A nanobody against a Streptomyces monooxygenase family protein

The starting design was a 119-residue nanobody, modelled against a helix and adjoining loop of an antibiotic biosynthesis monooxygenase family protein from Streptomyces. Every structure here, and every gain, loss or tie in binding, was computed rather than measured.

Target: MTDDGITLIDAWEVPEDRIDESLARWRERVGLIHTAPGFRDARLHRGLHPESRLGLVNVAHWDSVEARDEALAHPAFTASAATAAGYATVHGGWYQVAAAFRTERIDAKVDDASIRSPLGIVPLQPFGTYTGSSKRW

Starting design: QVQLQESGGGLVQAGGSLRLSCAASGIILSINILAWYRQTPGKQRERIAIITTAGSTSYVDSVKGRFTISRDDAKNTMYLQMNSLIPEDTAVYYCNLVDLQTVEMEVFWGRGTQVTVSS

This is the structural model for those sequences.
């Protein structure tokens, strides 16, 4: 693997009344590990459906499995993991990107010289309200 | 406009003590994760002490028993009490905060303060 790194995906079965606690513990864990060698980023996703058994999904990016294993060998990090195991079931593993796609967004205010589309102009509304690839928050 | 400002660094003889302070504005320390880091030339920045929102502390072995991290919530200030200093403690010391209150958790650093321990 070149510079793509690897992806950790963990889906958590967490009782509904423990979701906020789990979120808070995850934030503390990332705050402890954020400068560890090989850590890149992490996002914790909250389920939108109240009946979802997988209430939280963590997606984290590391340089390698070995880098994550070395970071977690530090005693301060393992105590947090043991607490999480008390009320949550975690299903997860390691992944690498097999394919990726990003749709093109077209700004309706530009003239023909600024944007070219072989399929004609149809406003693209991917997730959120952004136009193009830039953030608007 | 979060600002972290370290103070209390300087020159001290081996065996001596220093107290570093990190005053914060624009953010509340007690609800976030706080740490002290240090860096010597040519080496990576090392986290040496951390204090969690619950007040739990952790230290690297090289400072355990000699350094104490604490915070004063009323003054919105974090401290590092450094006792029994040795020349190997010579470094730039940085305060660090991880903001736990937003979806995009930001990391803030102070500008650093030099500590020099003479033999």
């Amino acid at each position: 693997m070149t510079d793509d790194g690897i992806t950790l995906i963990d889906a958590w079965e967490v009782p509904e009344d423990r979701i906020d606690e789990s979120l808070a513990r995850w934030r503390e864990r990332v705050g402890l590990i954020h400068t560890a060698p090989g850590f890149r980023d992490a996002r914790l996703h909250r389920g939108l459906h109240p009946e979802s058994r997988l209430g939280l999904v963590n997606v984290a990016h590391w340089d390698s499995v070995e880098a994550r294993d070395e970071a977690l060998a530090h005693p301060a990090f393992t105590a947090s993991a043991a607490t999480a195991a008390g009320y949550a079931t975690v299903h997860g593993g390691w992944y690498q990107v097999a394919a990726a796609f990003r749709t093109e967004r077209i700004d309706a205010k530009v003239d023909d010289a600024s944007i070219r589309s072989p399929l004609g102009i149809v406003p693209l509304q991917p997730f959120g309200t952004y136009t193009g690839s830039s953030k608007r928050w | 406009q979060v600002q972290l400002q370290e103070s209390g660094g300087g020159l001290v003889q081996a065996g001596g003590s220093l107290r570093l302070s990190c005053a914060a504005s624009g953010i509340i320390l007690s609800i976030n994760i706080l740490a002290w880091y240090r860096q010597t030339p040519g080496k990576q920045r090392e986290r040496i002490a951390i204090i969690t929102t619950a007040g739990s502390t952790s230290y690297v072995d090289s400072v355990k028993g000699r350094f104490t991290i604490s915070r004063d919530d009323a003054k919105n200030t974090m401290y590092l009490q450094m006792n029994s200093l040795i020349p190997e403690d010579t470094a730039v010391y940085y305060c660090n905060l991880v903001d736990l209150q937003t979806v995009e958790m930001e990391v803030f650093w102070g500008r650093g303060t030099q500590v020099t321990v003479s033999s």

Residues are numbered sequentially along each chain, without an antibody numbering scheme. The binder's CDR3 loop met target Arg27 through backbone hydrogen bonds at Leu100 and Thr102 and packing by Leu100 and Met105, while its Val98 and Val107 lay against target His34. Binder Ile33 covered target Glu28 and Gly31, Ile50 rested on target Leu32, and Thr53 hydrogen-bonded to Glu28. From the framework, Tyr37 hydrogen-bonded to target Thr35, and Arg47 to the backbone of Leu32. All substitutions were made in the binder, each on the best design so far, called the working design.

With threonine 52 to isoleucine and leucine 100 to valine installed, the nanobody was predicted to be an equivalent binder. Thr52 had only grazed target Glu28, whereas Ile52 reached target Leu32, and Val100 kept the contacts with target Arg27. The added packing brought no evident benefit, and the starting design stayed.

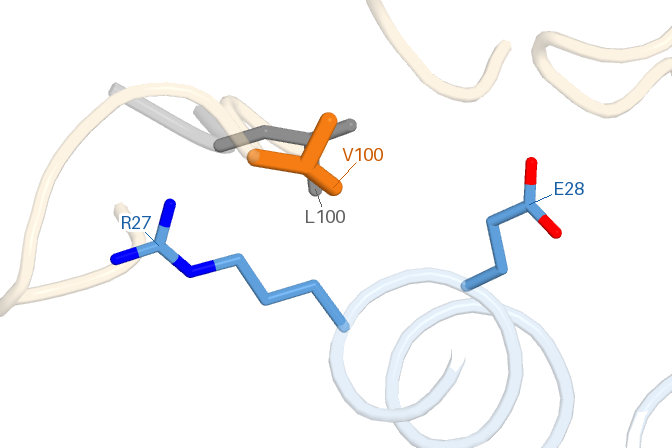
Leucine 100 to valine beside target Arg27 and Glu28, with the old side chain gray, the new one orange and target residues blue. Here and below, any dashes link polar atoms that lie close in one sampled model; the text counts only contacts that most of the models share.

Valine 103 to aspartate and methionine 105 to tyrosine gave a far looser predicted binder and were discarded. Both original residues lay by target Arg27, Met105 more closely, and the variant could not be placed reliably. A rigid ring may have fitted poorly where flexible methionine had lain, though the new charge could also have been responsible.

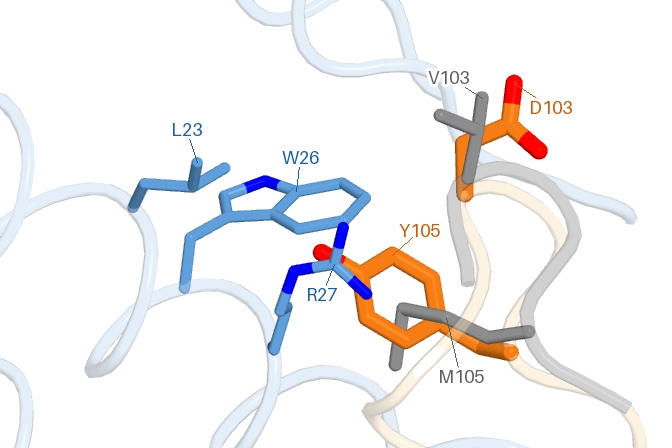
Valine 103 to aspartate and methionine 105 to tyrosine, overlaid on the earlier pose near target Trp26 and Arg27.

For leucine 100 to aspartate with glutamate 104 to glutamine, computed binding went down sharply, leaving no dependable pose. Aspartate might seem a natural partner for target Arg27, but leucine had packed against that residue, and its nonpolar surface may have mattered more. Binder Glu104 had only brushed target Arg43. Neither substitution was kept.

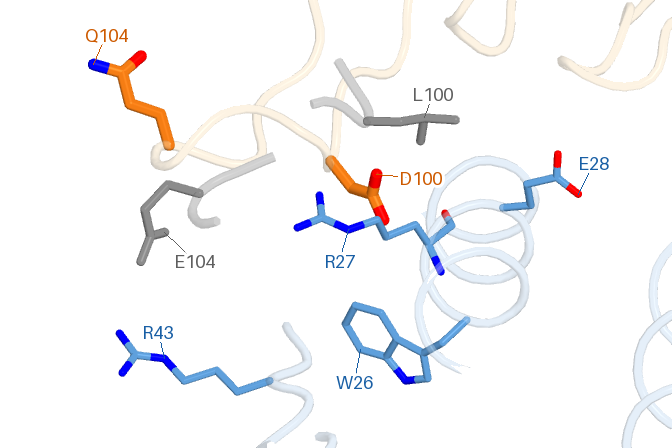
Leucine 100 to aspartate and glutamate 104 to glutamine, overlaid on the earlier pose near target Arg27 and Arg43.

The design with isoleucine 33 to leucine and threonine 52 to leucine was expected to bind more strongly. Leu33 kept target Gly31 and traded Glu28 for Leu32, while Leu52 lay against both Glu28 and Leu32. Together they probably buried the target's leucine more fully. This became the working design.

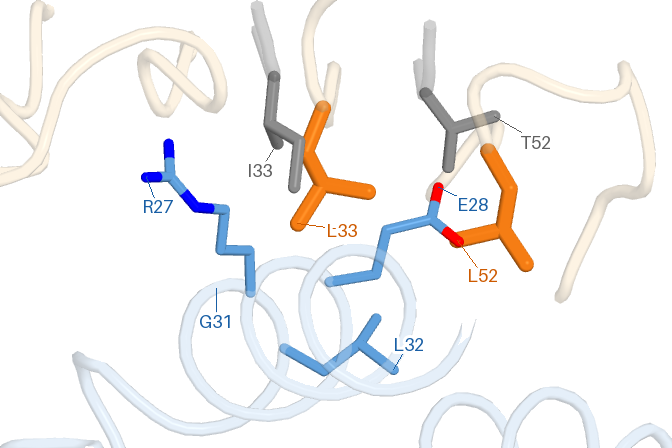
Isoleucine 33 and threonine 52, each to leucine, with target Glu28, Gly31 and Leu32.

The predicted consequence of methionine 105 to glutamine and valine 107 to serine was greatly weakened binding. Polar side chains replaced the nonpolar ones that had met target Arg27 and His34, and no convincing complex emerged. The pair was dropped, with neither substitution individually to blame on this evidence.

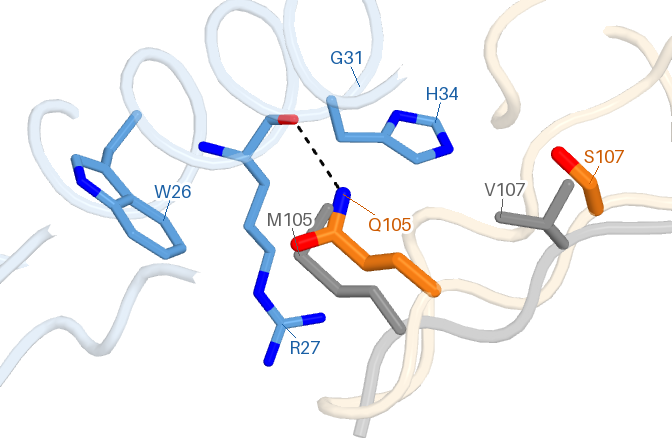
Methionine 105 to glutamine and valine 107 to serine, with target Trp26, Arg27 and His34.

Following leucine 33 to aspartate and serine 58 to leucine, the target was predicted to be bound far worse than by the working design, which stayed. The variant had no settled position. A carboxylate would presumably be costly to bury against target Gly31 and Leu32, although the change at binder Ser58, on the fringe of target Pro75 and Ala76, may have contributed.

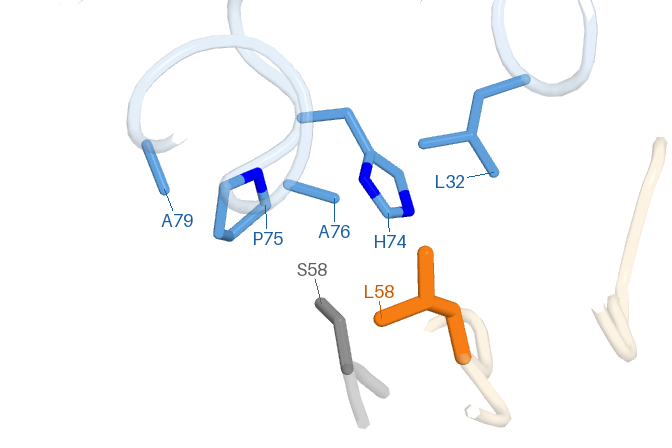
Serine 58 to leucine near target His74, Pro75 and Ala76.

With serine 58 to arginine and valine 103 to leucine installed, the nanobody was modelled as a far inferior binder and set aside. Ser58 had scarcely met target Pro75 and Ala76, and Val103 had scarcely met target Arg27. With no trustworthy new pose, these slight contacts did not explain the loss.

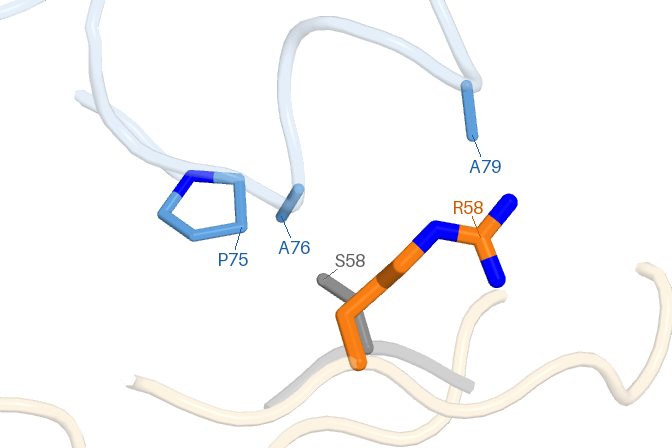
Serine 58 to arginine near target Pro75, Ala76 and Ala79.

Isoleucine 50 to leucine and threonine 102 to asparagine gave a predicted binder about as tight as the working design. Leu50 still rested on target Leu32, and Asn102 kept the backbone hydrogen bond to target Arg27. Binder Tyr37 gained a hydrogen bond to target His34 without apparent advantage, and the pair was not adopted.

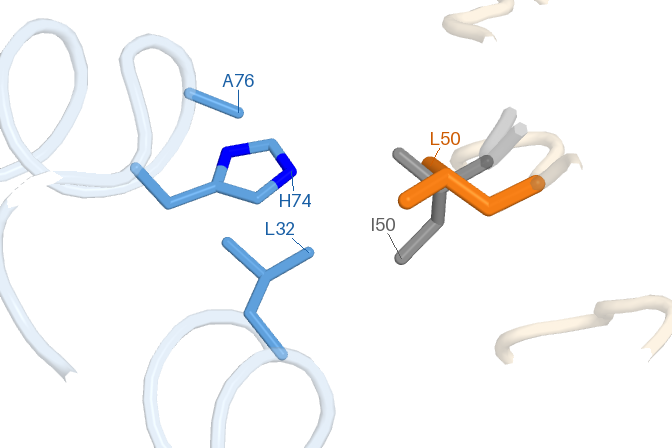
Isoleucine 50 to leucine with target Leu32, His74 and Ala76.

For tyrosine 59 to valine with threonine 102 to tryptophan, computed binding fell steeply, and both were discarded. No reliable pose remained. Tryptophan may have been too bulky to preserve the backbone bond to target Arg27, as asparagine had. Binder Tyr59 had made no steady target contact but might have supported its own loop.

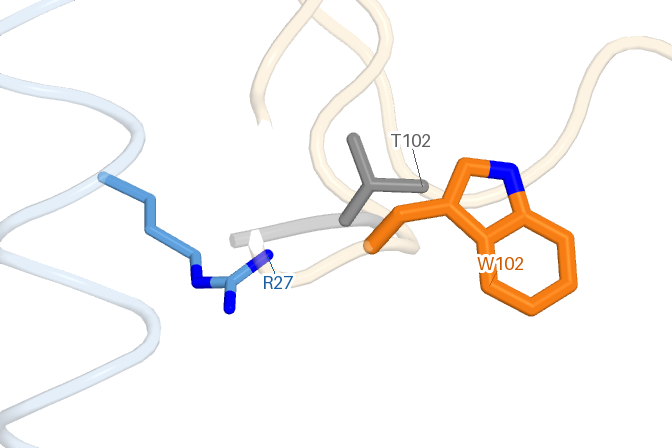
Threonine 102 to tryptophan, overlaid on the earlier pose beside target Arg27.

The design with leucine 33 to isoleucine and leucine 100 to isoleucine was expected to bind about as strongly. Ile33 returned to target Glu28 and Gly31, and Ile100 held target Arg27 as before. Binder Met105 gained packing with target Val30, while Thr53 lost a backbone hydrogen bond to Glu28. These shifts may have balanced, and the working design stood.

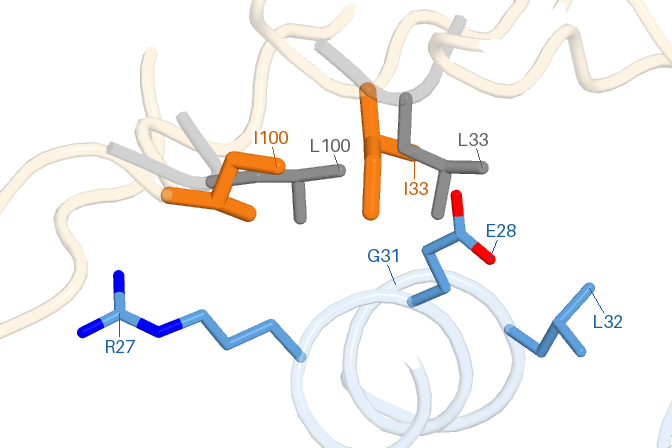
Leucines 33 and 100 to isoleucine, with target Arg27, Glu28, Gly31 and Leu32.

The predicted consequence of isoleucine 50 to tyrosine and valine 98 to phenylalanine was strengthened binding. Tyr50 kept target Leu32 and added Ala76, while Phe98 kept target Gly31 and His34 and added Val30. Glycine has no side chain, so the helix plausibly offered room for a ring. Binder Met105 also reached target Trp26 and Val30, although Leu52 and Thr53 lost contacts with target Glu28. Both substitutions were carried forward.

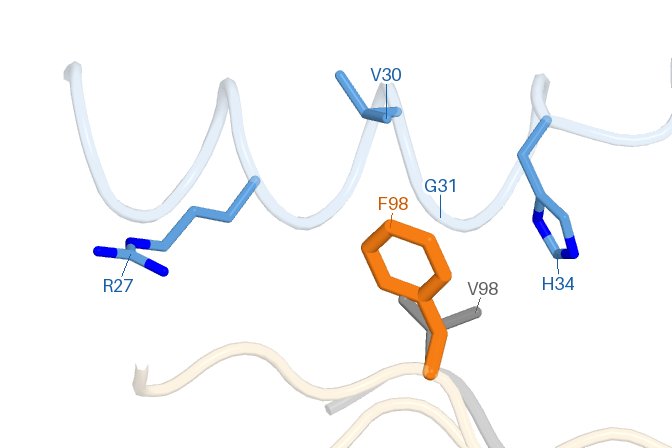
Valine 98 to phenylalanine with target Val30, Gly31 and His34.

Following leucine 33 to isoleucine and leucine 100 to arginine, the target was predicted to be bound far worse, with no well-defined complex, and the pair was rejected. Ile33 had been tolerated earlier, so suspicion fell on Arg100, which would put a positive charge beside target Arg27 in place of nonpolar packing.

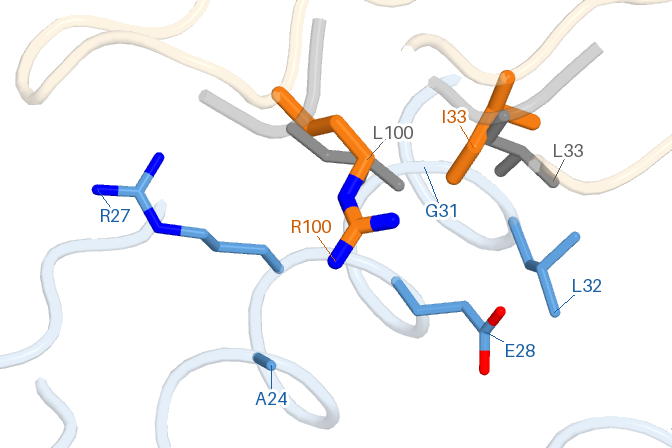
Leucine 33 to isoleucine and leucine 100 to arginine, with target Arg27, Glu28, Gly31 and Leu32.

With asparagine 96 to threonine and phenylalanine 98 to serine installed, the nanobody was predicted to be a much poorer binder and could not be positioned with confidence. Asn96 had only skimmed target His34, so losing the ring over target Val30, Gly31 and His34 was the likelier cause. The working design was retained.

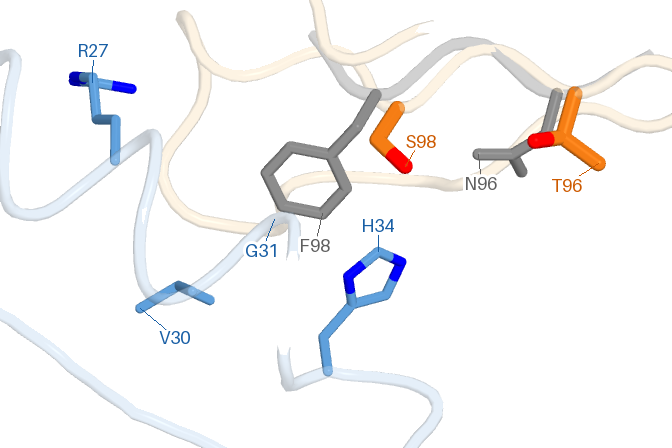
Asparagine 96 to threonine and phenylalanine 98 to serine, with target Val30, Gly31 and His34.

Tyrosine 50 to leucine and valine 107 to serine gave a tighter predicted binder, which became the working design. Leu50 gave up target Ala76 but kept Leu32, and Ser107 both packed against and hydrogen-bonded to target His34. Binder Arg47 gained a hydrogen bond to target His74, and Leu52 and Thr53 regained contact with target Glu28 as Leu100 lost it. The earlier failure involving Ser107 may therefore have come from Gln105, though the surrounding residues also differed.

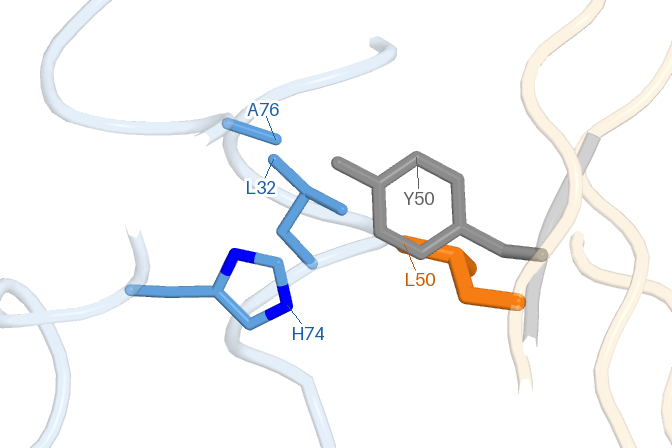
Tyrosine 50 to leucine with target Leu32, His74 and Ala76.

For serine 58 to glycine with phenylalanine 98 to glycine, computed binding went far down, and neither was kept. Ser58 had hardly touched target His74, whereas Phe98 had covered target Val30, Gly31 and His34. Removing that cover, perhaps along with added loop flexibility, probably explained the absence of a credible pose.

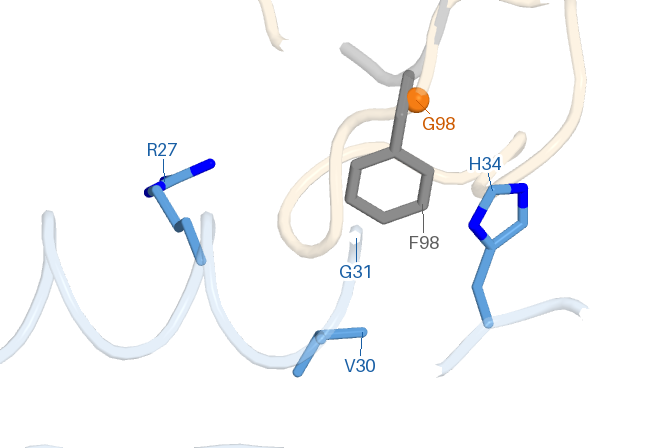
Phenylalanine 98 to glycine, overlaid on the earlier pose near target Val30, Gly31 and His34.

The best design thus carried Leu33, Leu50, Leu52, Phe98 and Ser107. It had a confidently modelled interface and was predicted to bind far better than the start.

Final design: QVQLQESGGGLVQAGGSLRLSCAASGIILSINLLAWYRQTPGKQRERIALILTAGSTSYVDSVKGRFTISRDDAKNTMYLQMNSLIPEDTAVYYCNLFDLQTVEMESFWGRGTQVTVSS

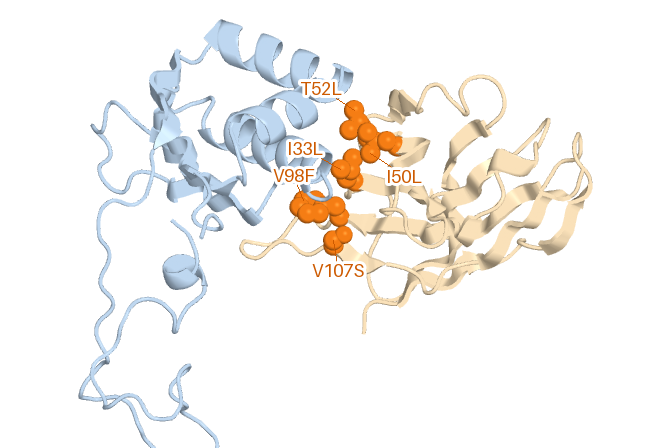
The final complex, with the target pale blue, the binder pale orange and side chains that differ from the start as orange spheres.

For this target, the predictions favored nonpolar cover along the helix from Trp26 to His34. That meant aliphatic side chains at binder positions 33, 50 and 52 around target Glu28, Gly31 and Leu32, and phenylalanine at 98 over target Val30, Gly31 and His34. Beside target Arg27, they favored a branched aliphatic residue at binder position 100, methionine at 105 and a modest side chain at 102. Hydrogen bonds bordered this patch, from binder Tyr37, Arg47, Thr53 and Ser107 to target Thr35, His74, Glu28 and His34, respectively. The predictions disfavored designs with aspartate at binder position 33, either charge at 100, serine or glycine at 98, tryptophan at 102, or a replacement for Ser58, Val103 or Met105. Because the substitutions came in pairs, each of these preferences remains an inference.